# Side-chain swaps in a minibinder against a bacteriophage protein

Target, a bacteriophage protein: MSLLNSKTITIESGRDAGKTFVITEMPIVKADDWAMRALFTIANGGVDIGDIRPEMGMMAMAHVAIKALANIRAEDGIPLLNELLDCVQIVPSGGNARAIEFNADIRDVKTLFLLRKEALAIHIDFFTQGGGSDSNS

Starting binder, 77 residues: NFFFGGPSGDKKRAVAFYLVQVLVIIAQILYNIGRYLRRAAAGEADEEEFRRDLEEMMEDLEEAMEDLREAMEAAAQ

Predicted starting complex, target first:
Amino acid sequence: MSLLNSKTITIESGRDAGKTFVITEMPIVKADDWAMRALFTIANGGVDIGDIRPEMGMMAMAHVAIKALANIRAEDGIPLLNELLDCVQIVPSGGNARAIEFNADIRDVKTLFLLRKEALAIHIDFFTQGGGSDSNS
Amino acid sequence: NFFFGGPSGDKKRAVAFYLVQVLVIIAQILYNIGRYLRRAAAGEADEEEFRRDLEEMMEDLEEAMEDLREAMEAAAQ
């Protein structure tokens, strides 16, 4: 029995339309290690989480993010992004979930960005979905 | 303890995922600008496709920024 949350998405447009993917959250220790490495990697790019303020507008955040991307080392950032894709499996029509064969299964780069964003989103829900328990205690 | 301790530890970890989400969207925007410029140099650029994709990515960014703002507020409590 798996205790990890998962989500299924189907691509709606483009050359990958109709393809179905299952995203599964990382186990808690792995997710926590990932989050720590991500924060350290971003800090090395010149962004401290303490410098990010809730009232920042889009232009201010874009400036911060561009600085971070210019300074983040590829050997730090690429493994983090690949680990997000490792959360994702493809579900062929009539078949079982399996590892993605990226050069065969994915035709659009925007699909890769979407899959990364969905992998991030499920971990956000993971850390925030305890709200029901909080409201009952 | 920002990373592990305290009642807000889970909320601070969520901020990490939101931050990366914003960074990934901005990286996507930069990738698409670079792709457009390379295709333009080859005489193969599609300006309307680029504009539509950019508008979609800007909407995604606005939503992600709002989510990050909410996560930051929650983590500060």
């Amino acid at each position: 029995m798996s205790l990890l949350n998962s989500k299924t998405i189907t691509i709606e447009s483009g050359r990958d339309a109709g393809k179905t993917f299952v995203i599964t959250e990382m186990p808690i220790v792995k997710a926590d290690d990932w989050a720590m490495r991500a924060l350290f990697t971003i800090a090395n790019g010149g962004v401290d989480i303490g410098d990010i303020r809730p009232e920042m507008g889009m232009m201010a955040m874009a400036h911060v993010a561009i600085k971070a991307l210019a300074n983040i080392r590829a050997e730090d950032g690429i493994p983090l992004l690949n680990e997000l894709l490792d959360c994702v499996q493809i579900v062929p029509s009539g078949g079982n979930a399996r590892a993605i064969e990226f050069n065969a299964d994915i035709r659009d780069v925007k699909t890769l960005f979407l899959l990364r964003k969905e992998a991030l989103a499920i971990h956000i829900d993971f850390f925030t979905q305890g709200g029901g328990s909080d409201s009952n205690s | 303890n920002f990373f592990f301790g305290g009642p807000s530890g889970d909320k601070k970890r969520a901020v990490a995922f939101y931050l990366v989400q914003v960074l990934v969207i901005i990286a996507q925007i930069l990738y698409n600008i670079g792709r457009y410029l390379r295709r333009a140099a080859a005489g193969e650029a599609d300006e309307e496709e680029f504009r539509r994709d950019l508008e979609e990515m800007m909407e995604d960014l606005e939503e992600a920024m709002e989510d990050l703002r909410e996560a930051m507020e929650a983590a500060a409590q």

The site was mostly helical and hydrophobic. The binder's first helix lay against target Trp34, Ile42, Ala65, Phe113, Leu120 and Phe127, while its second covered target Pro54, Met58 and Met61. Target Asp32 and Lys117 offered charged partners.

All structures and binding effects here were computed and would need experiments to confirm them. Each candidate was built on the parent, meaning the best design up to that point, and swapped residues always belong to the binder.

## Asp10 to Arg

Asp10 to Arg improved predicted binding and was carried forward. Both side chains, near the start of the first helix, only grazed target Phe127, so the contacts did not explain the gain.

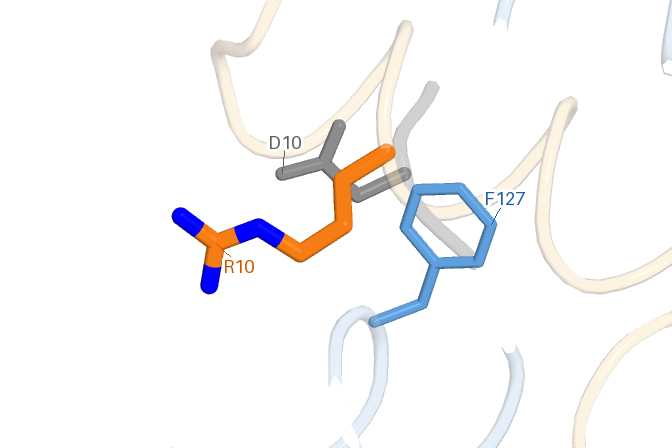
Asp10 to Arg beside target Phe127, with the old side chain gray, the new one orange and the target blue. Throughout, dashed lines are the polar contacts of just the one model drawn; the description keeps to bonds found in a majority of the models.

## Tyr18 to Arg, Val24 to His

With Tyr18 to Arg and Val24 to His, the modelled grip was far tighter than before. Arg18 kept tyrosine's contact with target Ile124 and formed a hydrogen bond to Thr128. Val24 had touched target Leu120 alone, whereas His24 also reached target Phe113 and hydrogen-bonded to Arg116. Greater reach and polar pairing probably helped, though neither swap was tested alone. Both entered the parent.

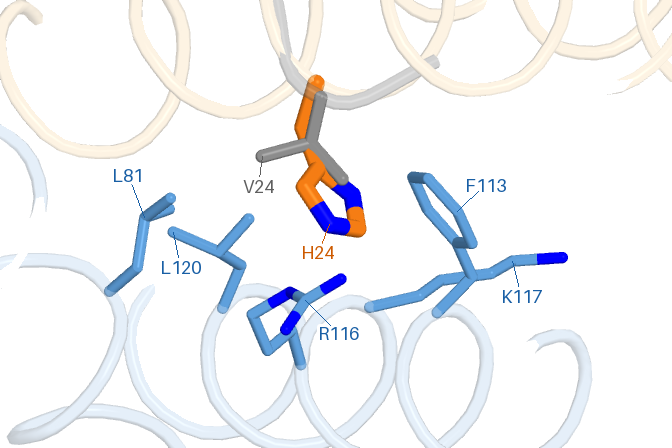
Val24 to His among target Phe113, Arg116 and Leu120.

## Phe2 to Val, Val20 to Trp

When the binder took on Phe2 to Val and Val20 to Trp, the predicted result was a large loss of binding. Loop position 2 let go of target Leu39. Position 20 left target Trp34 and Leu120 for a patch around Ala38, Ile42 and Ile72, and the binder shifted. The indole may have been too large for valine's place.

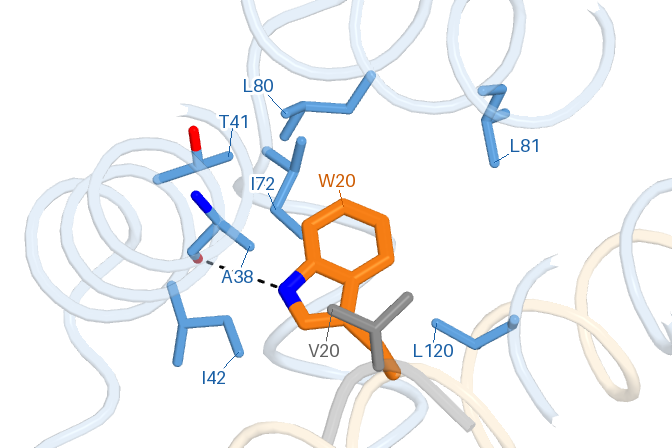
Val20 to Trp among target Ala38, Ile42, Ile72 and Leu120.

## Ile26 to Leu

For the Ile26 to Leu candidate, computed binding strength shrank. Leucine kept target Ala65 and added Ile66, but the binder moved, and its Arg13 lost packing against target Ile28, Ala31 and Asp32. A change in branching alone apparently disturbed the fit further along the helix.

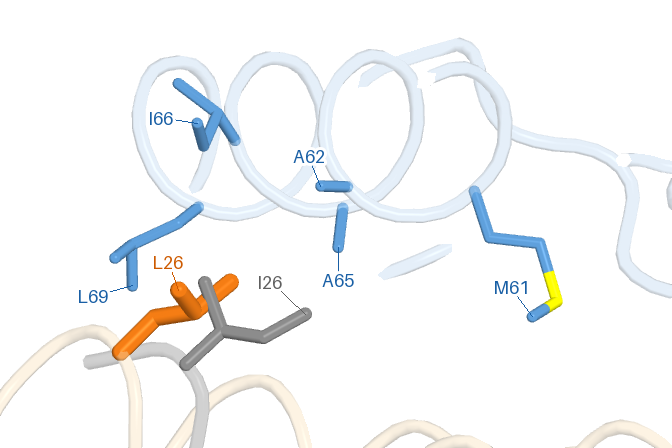
Ile26 to Leu near target Ala65 and Ile66.

## Arg10 to Asn, Arg13 to Tyr, Phe17 to Ile, Val22 to Tyr

With Arg10 to Asn, Arg13 to Tyr, Phe17 to Ile and Val22 to Tyr, predicted affinity diminished versus the parent. Position 10 lost target Phe127, position 13 lost its salt bridge to target Asp32, and position 17 lost target His123. Any of these losses might have outweighed Tyr22's added contact with target Ala65.

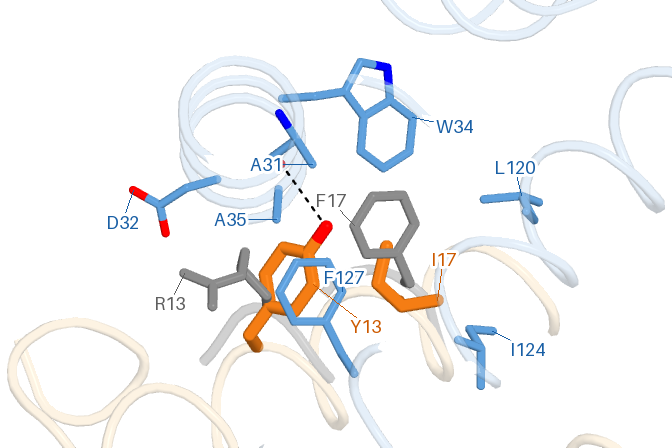
Arg13 to Tyr and Phe17 to Ile near target Asp32, Trp34, Ile124 and Phe127.

## Arg13 to Asn, Arg18 to Met, Gln28 to Leu, Met72 to Val

In the modelled complex, the candidate with Arg13 to Asn, Arg18 to Met, Gln28 to Leu and Met72 to Val bound more favorably and became the parent. Asn13 replaced the salt bridge to target Asp32 with a hydrogen bond, while binder Lys12 took over the charge pairing. Met18 kept target Ile124 but gave up the bond to Thr128. Leu28, like glutamine, lay on target Phe113, and Val72 kept target Ile49 but lost Ile52. Nonpolar side chains at 18 and 28 plausibly suited their hydrophobic partners, but the credit could not be divided.

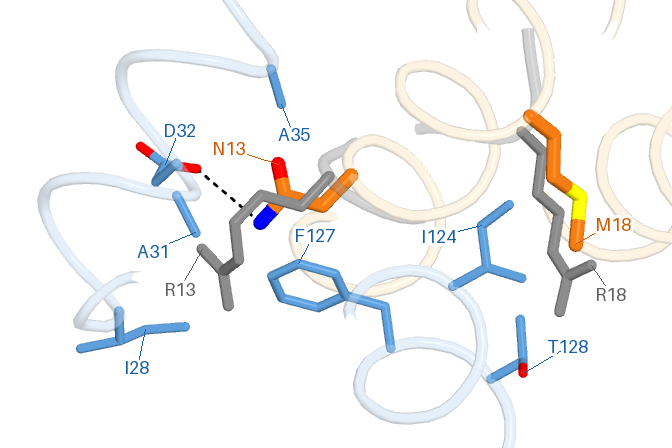
Arg13 to Asn and Arg18 to Met near target Asp32, Ile124, Phe127 and Thr128.

## Leu61 to Lys

Leu61 to Lys weakened predicted binding. Leucine, on the second helix, had rested against target Met58, whereas lysine only brushed target Pro54 and Met56. A charged group probably suited this greasy patch poorly.

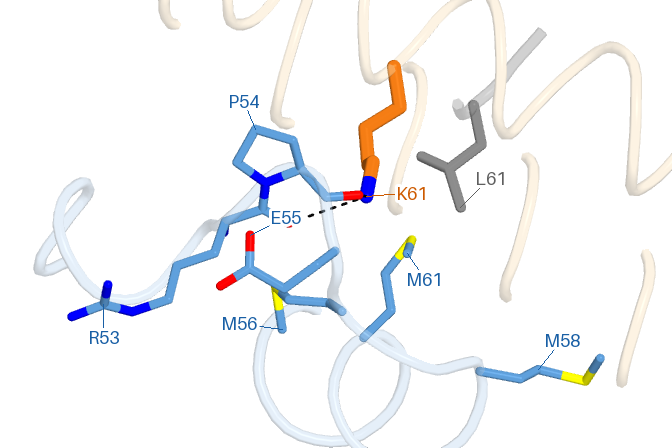
Leu61 to Lys near target Pro54, Met56 and Met58.

## Tyr31 to Ile

The Tyr31 to Ile candidate's computed grip was looser than before. Tyrosine had spanned target Val109 and Phe113, but isoleucine reached only Phe113. The ring's length seemed useful at this end of the first helix.

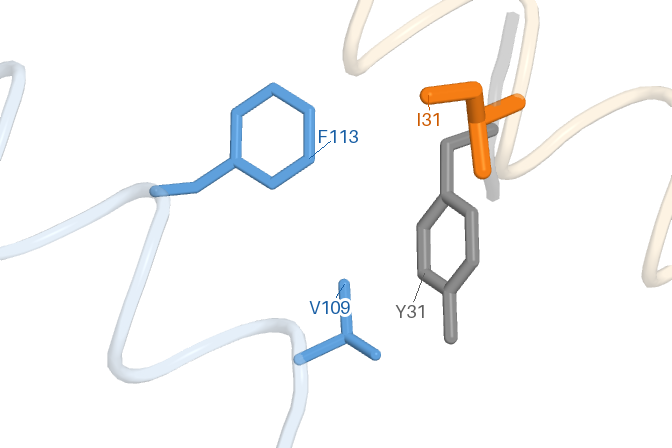
Tyr31 to Ile beside target Val109 and Phe113.

## Asn13 to Leu, Met65 to Phe

Taking on Asn13 to Leu and Met65 to Phe brought a predicted loss of binding. Leu13 still touched target Asp32 but could not hydrogen-bond to it, and binder Lys12 lost its salt bridge there. Phe65 kept target Met61 and added Met56. Leaving the carboxylate beside a nonpolar group may have been costly, although the ring at 65 could also have hurt.

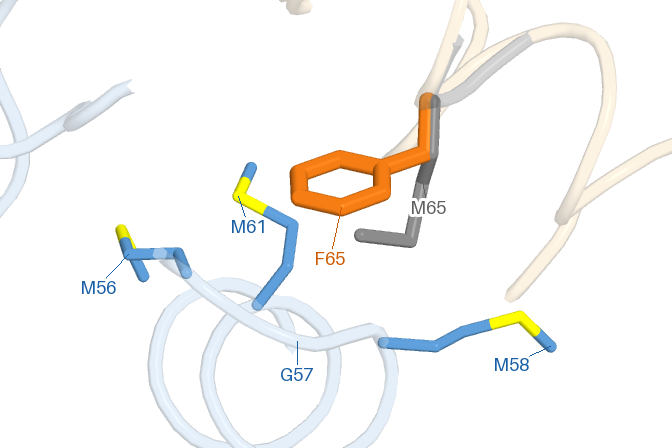
Met65 to Phe near target Met56, Met58 and Met61.

## Ala14 to Phe, Val22 to Trp, Leu23 to Tyr, Arg69 to Tyr

With Ala14 to Phe, Val22 to Trp, Leu23 to Tyr and Arg69 to Tyr, computed binding strength shrank sharply. Every ring found additional target partners: Ile124 and Thr128 for Phe14, Ala65 for Trp22, Ala68 and Leu69 for Tyr23, and Ile52 and Arg53 for Tyr69. The extra contact may have reflected crowding more than fit.

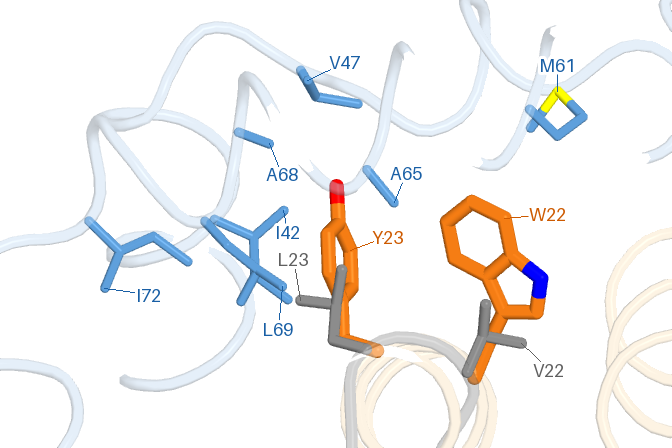
Leu23 to Tyr and Val22 to Trp among target Ile42, Met61, Ala65 and Leu69.

## Asn13 to Leu, Arg69 to Glu

Asn13 to Leu with Arg69 to Glu left predicted affinity below the parent's. Position 13 again lost its hydrogen bond to target Asp32. Glu69 stayed against target Pro54 but lacked arginine's bond to its backbone. Both swaps removed hydrogen-bond donors, so either could have been responsible.

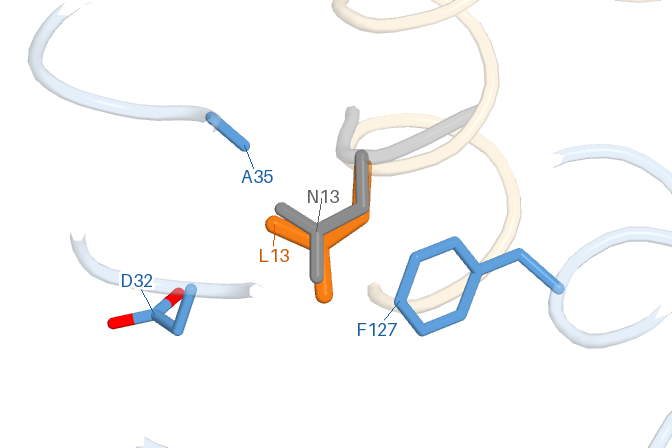
Asn13 to Leu near target Asp32, Ala35 and Phe127.

## Arg10 to Lys, Lys12 to Glu, His24 to Asn, Arg69 to Ile

The candidate with Arg10 to Lys, Lys12 to Glu, His24 to Asn and Arg69 to Ile was modelled to bind less favorably than the parent. Positions 10 and 69 lost their bonds to the target backbone at Phe126 and Pro54. Glu12 lost the salt bridge to target Asp32 and may have repelled it. Asn24 bonded to the backbone of target Phe113 but gave up histidine's packing against that residue and Arg116. No single cause could be isolated.

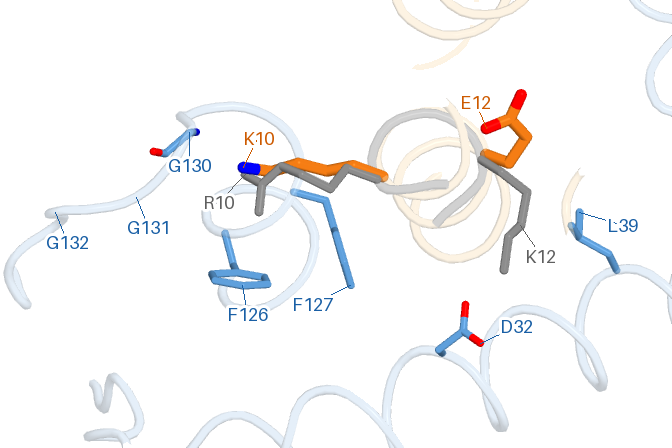
Arg10 to Lys and Lys12 to Glu near target Asp32, Leu39, Phe126 and Phe127.

## Val22 to Leu, Met58 to Val

Val22 to Leu with Met58 to Val had essentially no effect on predicted binding, so the parent stayed. Position 22 still met target Met61, and binder position 58 still met the target's own Met58. These nonpolar contacts seemed tolerant of modest changes in size.

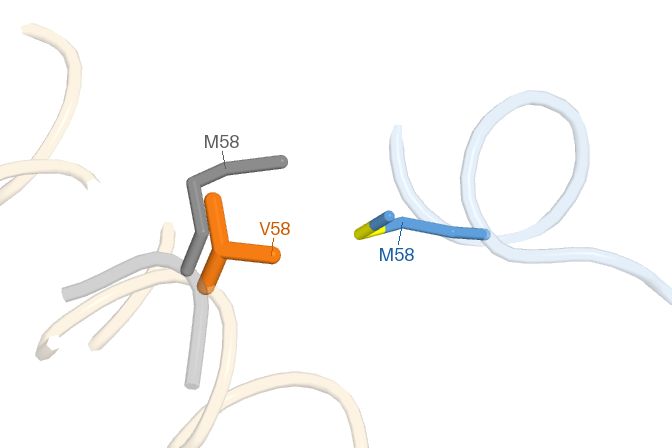
Binder Met58 to Val beside target Met58.

## Arg10 to Lys

With Arg10 to Lys alone, the computed grip was about as tight as before, and the parent kept arginine. Lysine retained target Phe127 but lost the bond to the Phe126 backbone. The salt bridge from binder Lys12 to target Asp32 also disappeared, suggesting that neither polar link was essential.

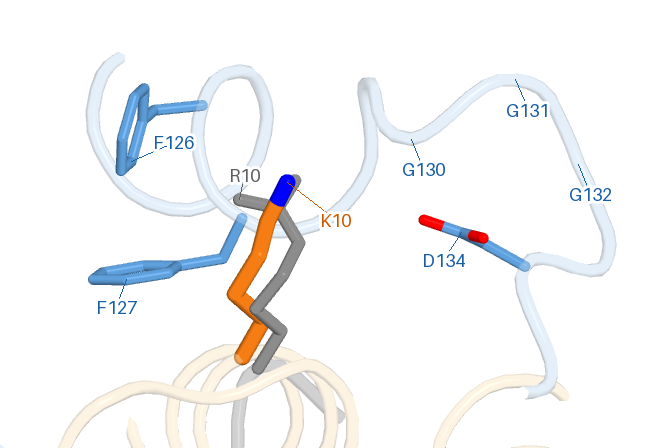
Arg10 to Lys near target Phe126, Phe127 and Asp134.

## Leu23 to Tyr

Giving the binder Leu23 to Tyr alone brought a large predicted loss of binding. Leucine had sat against target Ile42 and Ala65. Tyrosine kept Ile42 but left Ala65 for target Ile49, Ala68 and Ile72. A bulky ring with a polar tip probably fitted this aliphatic pocket badly, which could also account for the earlier result with four aromatic swaps.

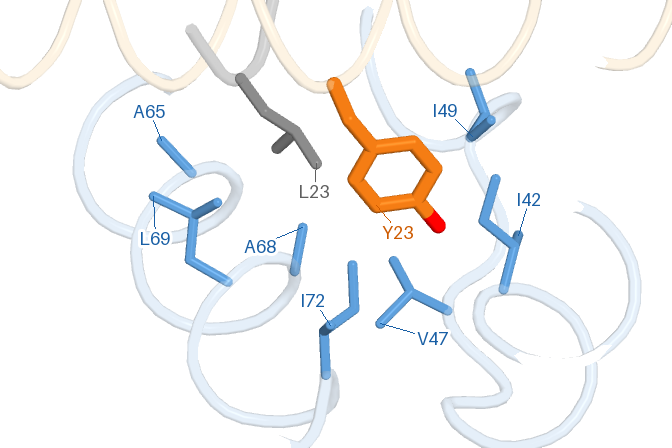
Leu23 to Tyr among target Ile42, Ile49, Ala65, Ala68 and Ile72.

## Leu28 to Met

For the Leu28 to Met candidate, computed binding strength held about steady, and the parent kept leucine. Both side chains lay against target Phe113, which appeared to accept either nonpolar shape.

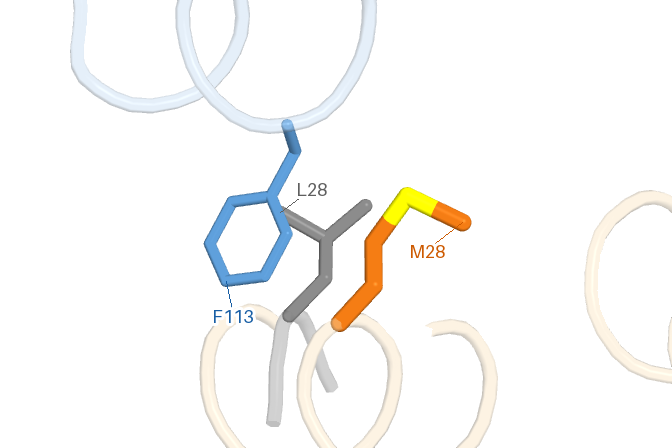
Leu28 to Met beside target Phe113.

## The final design and what the target wants

The best design was the sixth candidate, predicted to bind far better than the start. Overall, it carried Asp10 to Arg, Arg13 to Asn, Tyr18 to Met, Val24 to His, Gln28 to Leu and Met72 to Val.

Final binder: NFFFGGPSGRKKNAVAFMLVQVLHIIALILYNIGRYLRRAAAGEADEEEFRRDLEEMMEDLEEAMEDLREAVEAAAQ

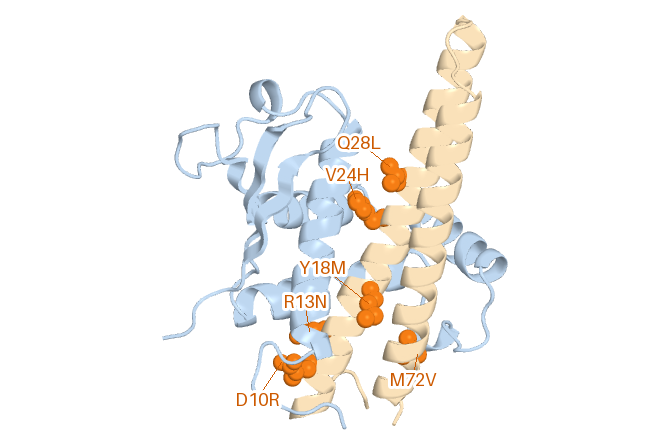
The final complex, with the target pale blue, the binder pale orange and side chains that differ from the start as orange spheres.

The predictions favored a first helix with a moderately sized aliphatic core: Val20 against target Trp34 and Leu120, Leu23 against target Ile42 and Ala65, and Ile26 also against Ala65. Rings flanked this core, with Phe17 by target His123, and His24 and Tyr31 by target Phe113, where leucine or methionine served at binder position 28. On the second helix, they favored nonpolar Leu61 against target Met58.

At the edges, the predictions favored a positive residue at binder position 10. Evidence from combined swaps also pointed to the hydrogen-bond donors Lys12 and Asn13 near target Asp32, and Arg69 near target Pro54. The clearest thing to avoid was tyrosine at binder position 23, and probably tryptophan at 20, followed by leucine at 26, isoleucine at 31 and lysine at 61. Added contacts alone were a poor guide to predicted binding.